# Nanobody design against a Rho-binding antiterminator

Target, the Rho-binding antiterminator from Bacteroidota: MKREPYHPISCDFHSELELLAMRGTACEIVYLDEKDQTRTITDQIADLYTRRKEEFLLLRNGLTIRLDRLVSVNGMALKNYC

Starting nanobody, numbered sequentially like the target: QVQLVESGGGLVQAGGSLRLSCAVSGRTDDNHAMGWFRQAPGKEREFVATIIWVNGLTLYADSVKGRFTISRDTAKNMVFLQMNSLKIEDTALYYCAVKQYGYGTNATNADDYDYWGQGTQVTVSS

The two are predicted to dock like this:
Amino acid sequence: MKREPYHPISCDFHSELELLAMRGTACEIVYLDEKDQTRTITDQIADLYTRRKEEFLLLRNGLTIRLDRLVSVNGMALKNYC
Amino acid sequence: QVQLVESGGGLVQAGGSLRLSCAVSGRTDDNHAMGWFRQAPGKEREFVATIIWVNGLTLYADSVKGRFTISRDTAKNMVFLQMNSLKIEDTALYYCAVKQYGYGTNATNADDYDYWGQGTQVTVSS
Repeated sequence: MKREPYHPISCDFHSELELLAMRGTACEIVYLDEKDQTRTITDQIADLYTRRKEEFLLLRNGLTIRLDRLVSVNGMALKNYC
Repeated sequence: QVQLVESGGGLVQAGGSLRLSCAVSGRTDDNHAMGWFRQAPGKEREFVATIIWVNGLTLYADSVKGRFTISRDTAKNMVFLQMNSLKIEDTALYYCAVKQYGYGTNATNADDYDYWGQGTQVTVSS
């Protein structure tokens, strides 16, 4: 499988995701799926984790999203970084 | 590649129990989710249970919660489905499936899974 390299999100946005996960707050999440199509879902963050230098979130419904595929969380847009 | 072999299916009376096993071989260090799906004649394949490999989170279809338990043996790369209090409507061909890493996965959606076993038949009689 060919995937684009992971580009870390900002530390500020990562910290916000950690706070949301700790509080168990349902979040509106907008992300790009495997086909680069925009999807929206509302759910609680069950975990944030790192695997082989890539960062992911896991929703309670079993959806995982690599953090650089996030577009926005609760209307708060994630910025691109170099 | 990944190969999956299910076992443990059979005929059982309603209210009974059965334990399914799935042995996973091949390239397993990229496994993200492992789960069970089922298909009854004339119906679409439906989600039963899954386990997220990184942290052991388990998910169940509402129709099986409290009756079925998914578990794993990480040393042997095996996944199990303990089925208790079986009902006639649990009759189906049960499949083990594996999702390997990508950008993300919906662990309850059959279309997201990469590798499938041949299935093992579970038949529940009254």

All structures and effects described here are computed predictions of the binding interface, not measurements.

## CDR2, CDR3 and the arginines at target positions 51 and 52

The first mutant changes binder leucine 57 to valine and tyrosine 101 to aspartate. Leu57 in CDR2 rests on target Leu58, and Tyr101 in CDR3 on target Tyr49, Arg51 and Phe56. The pair is expected to enhance affinity and is kept. Both new residues only graze the target, but binder His32 shifts onto target Tyr49, and the CDR1 backbone gains hydrogen bonds to target Arg51. Removing the ring may make room for CDR1, though neither mutation is tested alone.

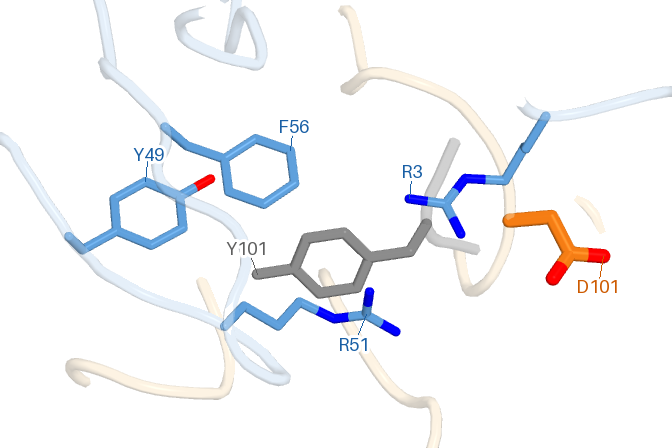
Tyrosine 101 to aspartate near target Arg3, Tyr49, Arg51 and Phe56, with the old side chain gray, the new one orange and target residues blue. The close-ups each come from a single predicted structure, whose polar contacts are dashed; the text follows the consensus of the predictions, so the two can differ.

Binder glycine 104, which only brushes target Glu34 and Thr64, becomes valine. Affinity is expected to rise, making this the best design so far. Val104 packs against target Tyr31, Asp33, Ile65 and Arg69, and its backbone hydrogen-bonds to target Glu34. The branched side chain probably fills space that glycine leaves empty.

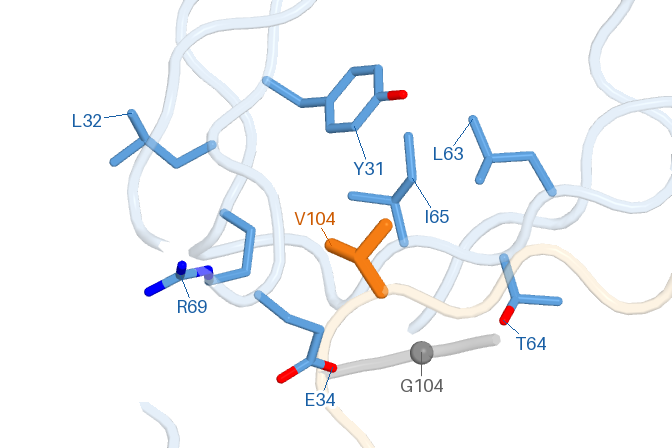
Glycine 104 to valine among target Tyr31, Glu34, Ile65 and Arg69.

Binder Asp101 now forms a salt bridge with target Arg51. Changing aspartate 101 to glutamate is expected to reduce affinity, so aspartate stays. Glu101 pairs with target Arg51 and Arg52 and lies against Arg3, so the added contacts do not explain the loss.

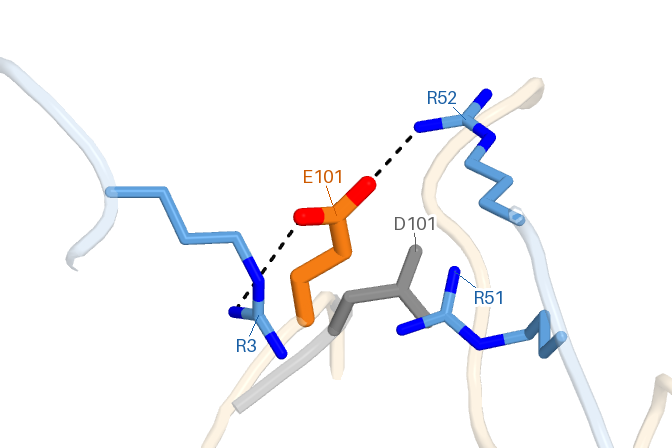
Aspartate 101 to glutamate beside target Arg3, Arg51 and Arg52.

In CDR1, binder aspartate 30, the salt-bridge partner of target Arg52, becomes glutamate. Expected affinity falls, and the mutant is dropped. Glu30 hardly reaches target Arg51 or Arg52. The charge is the same, so the extra length probably misplaces the carboxylate.

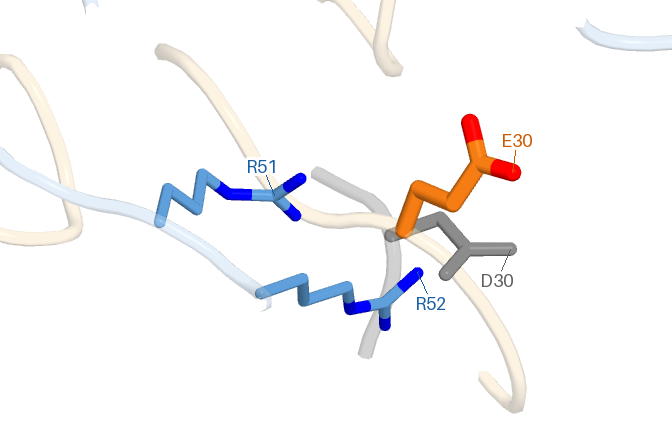
Aspartate 30 to glutamate near target Arg51 and Arg52.

## The CDR3 tip and its neighboring loops

Three binder mutations come together: valine 54 to methionine, glycine 102 to tryptophan and tyrosine 103 to isoleucine. Val54 touches target Tyr49, and the Gly102 backbone hydrogen-bonds to target Arg3. Tyr103 sits among target Arg3, Glu4, Glu34, Arg66 and Arg69, hydrogen-bonding to Glu4, Glu34 and Arg66. The combination is expected to reduce affinity and is set aside. Met54 stays on target Tyr49 and Trp102 reaches target Met1, Arg3 and Glu34, but Ile103 loses both glutamates. That loss may outweigh what tryptophan adds.

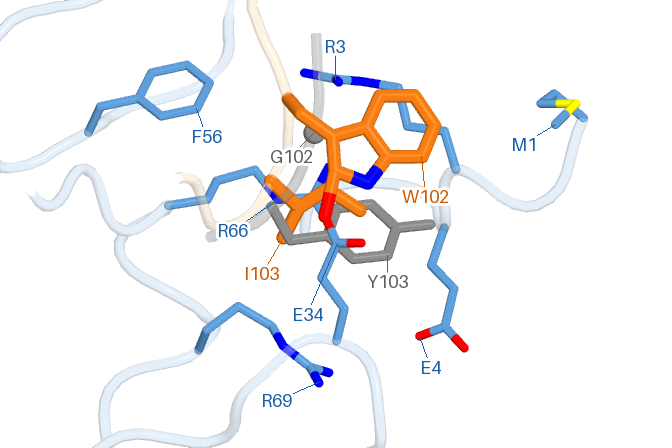
Tyrosine 103 to isoleucine and glycine 102 to tryptophan near target Met1, Arg3, Glu34, Arg66 and Arg69.

Binder tyrosine 103 to phenylalanine removes only the hydroxyl from the ring in that cluster. This is expected to reduce affinity, and tyrosine remains. Phe103 retains the packing and its own backbone bonds but lacks the hydrogen bond to the target Glu4 backbone, which likely accounts for the difference.

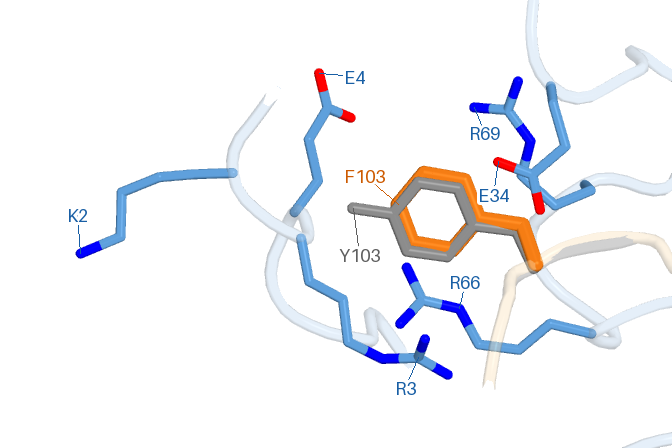
Tyrosine 103 to phenylalanine among target Arg3, Glu4, Glu34, Arg66 and Arg69.

Binder leucine 59, lying against target Gly62, becomes isoleucine. The mutation is expected to enhance affinity and carries forward. Ile59 packs on target Leu58 instead, plausibly a better hydrophobic partner than a glycine.

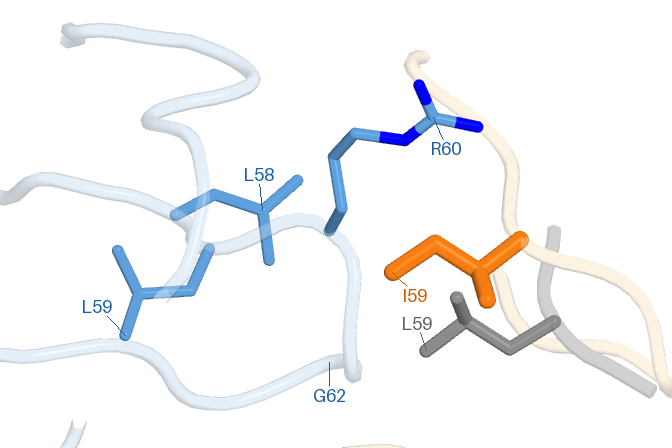
Leucine 59 to isoleucine near target Leu58 and Gly62.

Binder Asn31 makes only glancing contact with target Arg51. With asparagine 31 to glutamate, expected affinity drops sharply, and the mutant is discarded. Glu31 bonds to target Arg51 through its backbone but forms no salt bridge. Binder Gln100 loses its backbone bond to that arginine, and binder Ile59 leaves target Leu58. The loops may be rearranging, though the contacts hardly explain so large an effect.

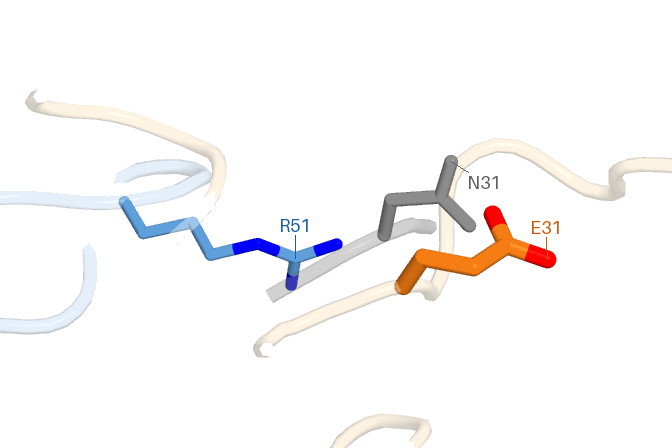
Asparagine 31 to glutamate next to target Arg51.

## CDR3 along target residues 61 to 66, and CDR1

The next mutant changes binder asparagine 55 to serine, threonine 105 to alanine and alanine 107 to isoleucine. Asn55 hydrogen-bonds to target Asp47, while Thr105 and Ala107 pair backbone to backbone with target Thr64 and Gly62. Together the mutations are expected to enhance affinity, and all three join the best design so far. Ser55 preserves the bond to Asp47, and the backbone pairing survives. Ile107 adds packing on target Leu58 and Gly62, and binder Asn106 settles against target residues 61 to 63. A snugger fit here is a likely cause, but no mutation can be credited separately.

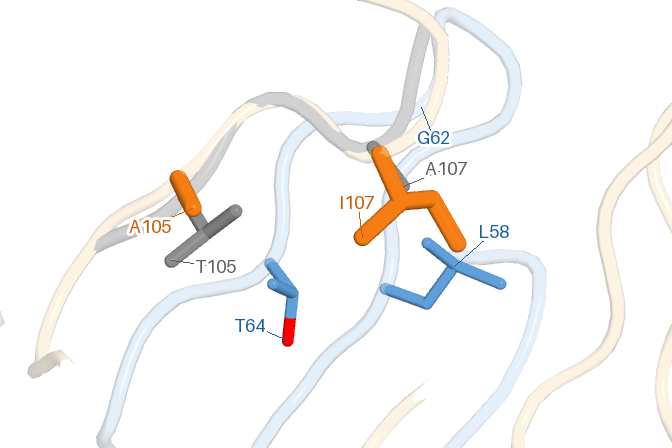
Threonine 105 to alanine and alanine 107 to isoleucine along target Leu58, Gly62 and Thr64.

Binder tyrosine 103 becomes glycine, valine 104 leucine and threonine 108 serine. Tyr103 and Val104 both sit by target Glu34 and Arg69, while Thr108 skims target Asn61 and Gly62. A large reduction in affinity is expected, so none is kept. Gly103 and Leu104 barely meet the target near Thr64, and Ser108 has no stable contact. The CDR3 tip appears to have lost its anchor.

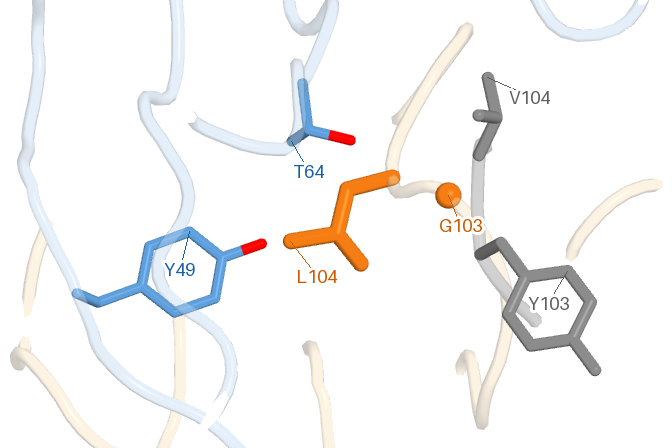
Valine 104 to leucine and tyrosine 103 to glycine near target Tyr49 and Thr64, with the old binder laid onto the new pose.

Another mutant pairs binder aspartate 30 to glutamine with threonine 108 to histidine. Asp30 holds target Arg52 by a salt bridge and Arg51 through its backbone, and Thr108 is peripheral. The pair is expected to reduce affinity greatly and is dropped. Gln30 keeps only the backbone bond. His108 hydrogen-bonds to the target Asn61 backbone, while binder Asn106 loses its hold on target residues 61 to 63. Either disturbance could be responsible.

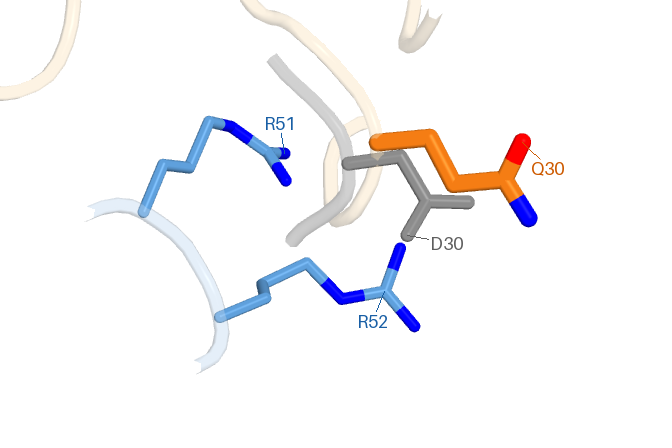
Aspartate 30 to glutamine beside target Arg51 and Arg52.

Binder histidine 32 to tyrosine comes with tyrosine 103 to glycine. His32 hydrogen-bonds to target Tyr49 and packs on Tyr49, Arg51 and Phe56, while Tyr103 occupies its arginine and glutamate cluster. Expected affinity is far lower, and both original residues stay. Tyr32 touches only target Arg51, and Gly103 retains just its backbone bonds. Losing side-chain packing at two sites probably explains the drop.

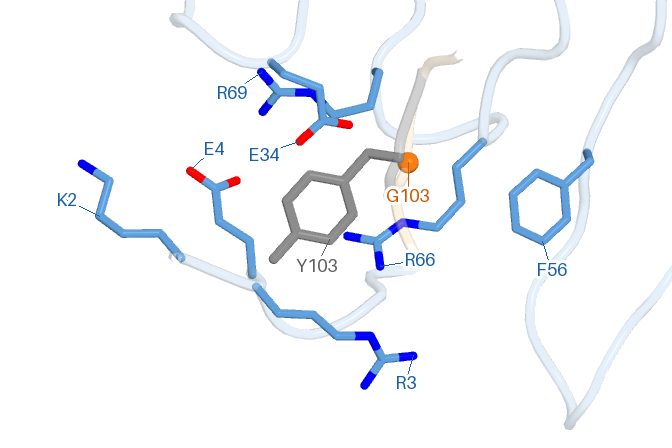
Tyrosine 103 to glycine among target Arg3, Glu4, Glu34, Arg66 and Arg69.

## Around target Asp47, Arg52 and Asn61

Binder aspartate 30, paired with target Arg52, becomes asparagine, and serine 55, bonded to target Asp47, becomes aspartate. Affinity is expected to stay about the same, and the best design so far stands. Asn30 keeps the backbone bond to target Arg51 and rests on Arg52, while Asp55 sits near the like charge of Asp47. The contacts do not show why this costs so little. Given the glutamate and glutamine mutants, length may matter more than charge at position 30.

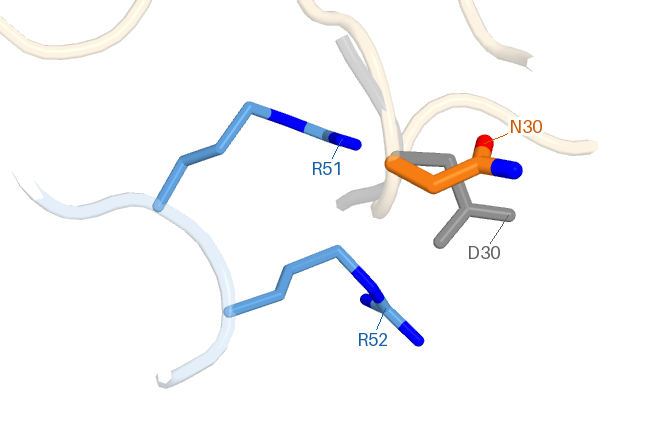
Aspartate 30 to asparagine beside target Arg51 and Arg52.

The following mutant changes binder aspartate 29 to glutamate, valine 54 to lysine and serine 55 to methionine. These positions respectively graze target Arg52, pack on Tyr49 and bond to Asp47. The set is expected to reduce affinity and is not adopted. The Glu29 backbone bonds to target Arg51 and Arg52, but Lys54 leaves Tyr49 and Met55 finds no lasting contact. The longer side chains probably loosen CDR2.

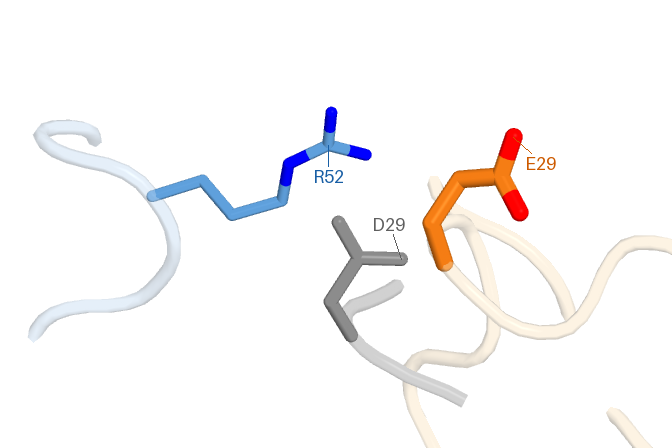
Aspartate 29 to glutamate near target Arg52.

Binder isoleucine 52, packed against target Tyr49 and Leu58, becomes arginine. This is expected to reduce affinity sharply, so isoleucine remains. Arg52 of the binder gains a salt bridge to target Asp47 and still touches Tyr49, but it gives up Leu58, and binder Val54 loses Tyr49. The ion pair apparently cannot replace the hydrophobic packing.

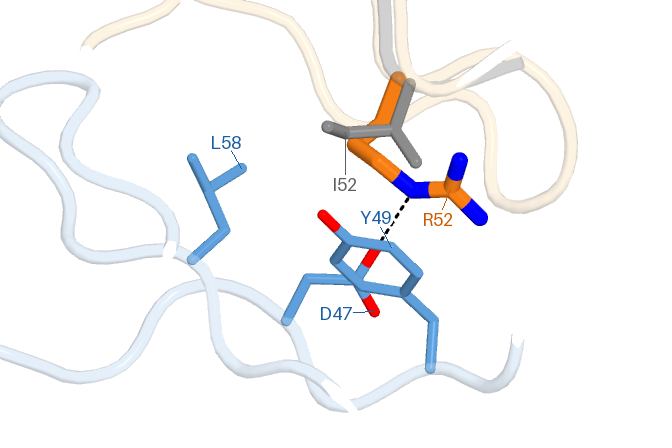
Isoleucine 52 to arginine among target Asp47, Tyr49 and Leu58.

Binder Asn106 hydrogen-bonds to the target Asn61 backbone and lies on Gly62 and Leu63. Asparagine 106 to leucine leaves expected affinity essentially unchanged and is not taken up. Leu106 covers the same stretch, and binder Thr108 takes over the hydrogen bond, which may compensate.

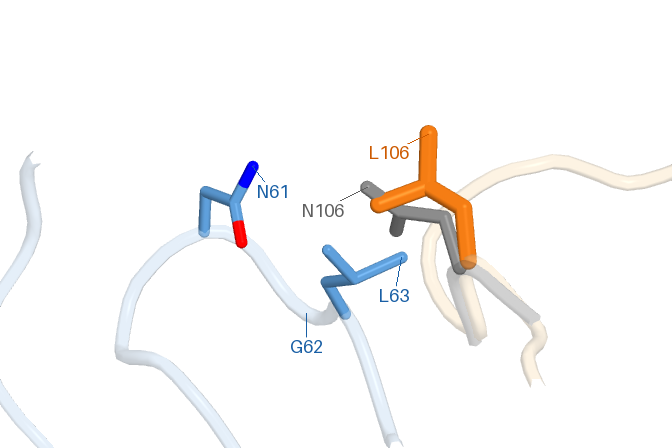
Asparagine 106 to leucine along target Asn61, Gly62 and Leu63.

## The whole interface

The best design overall carries Ser55, Val57, Ile59, Asp101, Val104, Ala105 and Ile107. Its interface is predicted with confidence, and its expected affinity is far above that of the starting nanobody.

Final sequence: QVQLVESGGGLVQAGGSLRLSCAVSGRTDDNHAMGWFRQAPGKEREFVATIIWVSGVTIYADSVKGRFTISRDTAKNMVFLQMNSLKIEDTALYYCAVKQDGYVANITNADDYDYWGQGTQVTVSS

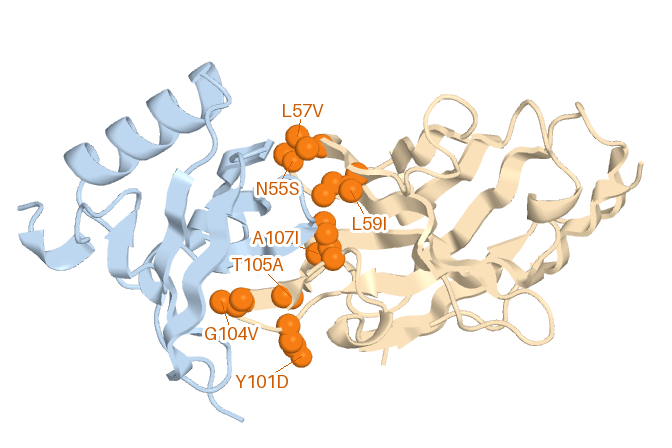
The final complex, with the target pale blue, the binder pale orange and side chains that differ from the start as orange spheres.

The predictions favor a CDR3 that pairs its backbone with target Gly62, Thr64 and Arg66. At its tip, binder position 103 does best as tyrosine, supplying both a ring and a hydroxyl, and position 104 as a valine that reaches target Tyr31 and Ile65. Target Tyr49 and Leu58 suit branched hydrophobic residues, as at binder positions 52, 54, 59 and 107, with binder His32 alongside. Near target Arg51 and Arg52, short side chains are favored: aspartate at binder position 30 (asparagine appears tolerated), asparagine at 31 and aspartate at 101. A small polar residue at binder position 55 suits target Asp47, and position 106 accepts asparagine or leucine.

The predictions argue against glutamate at binder positions 30, 31 and 101, against replacing Tyr103, and against trading the hydrophobic packing of Ile52 for a salt bridge.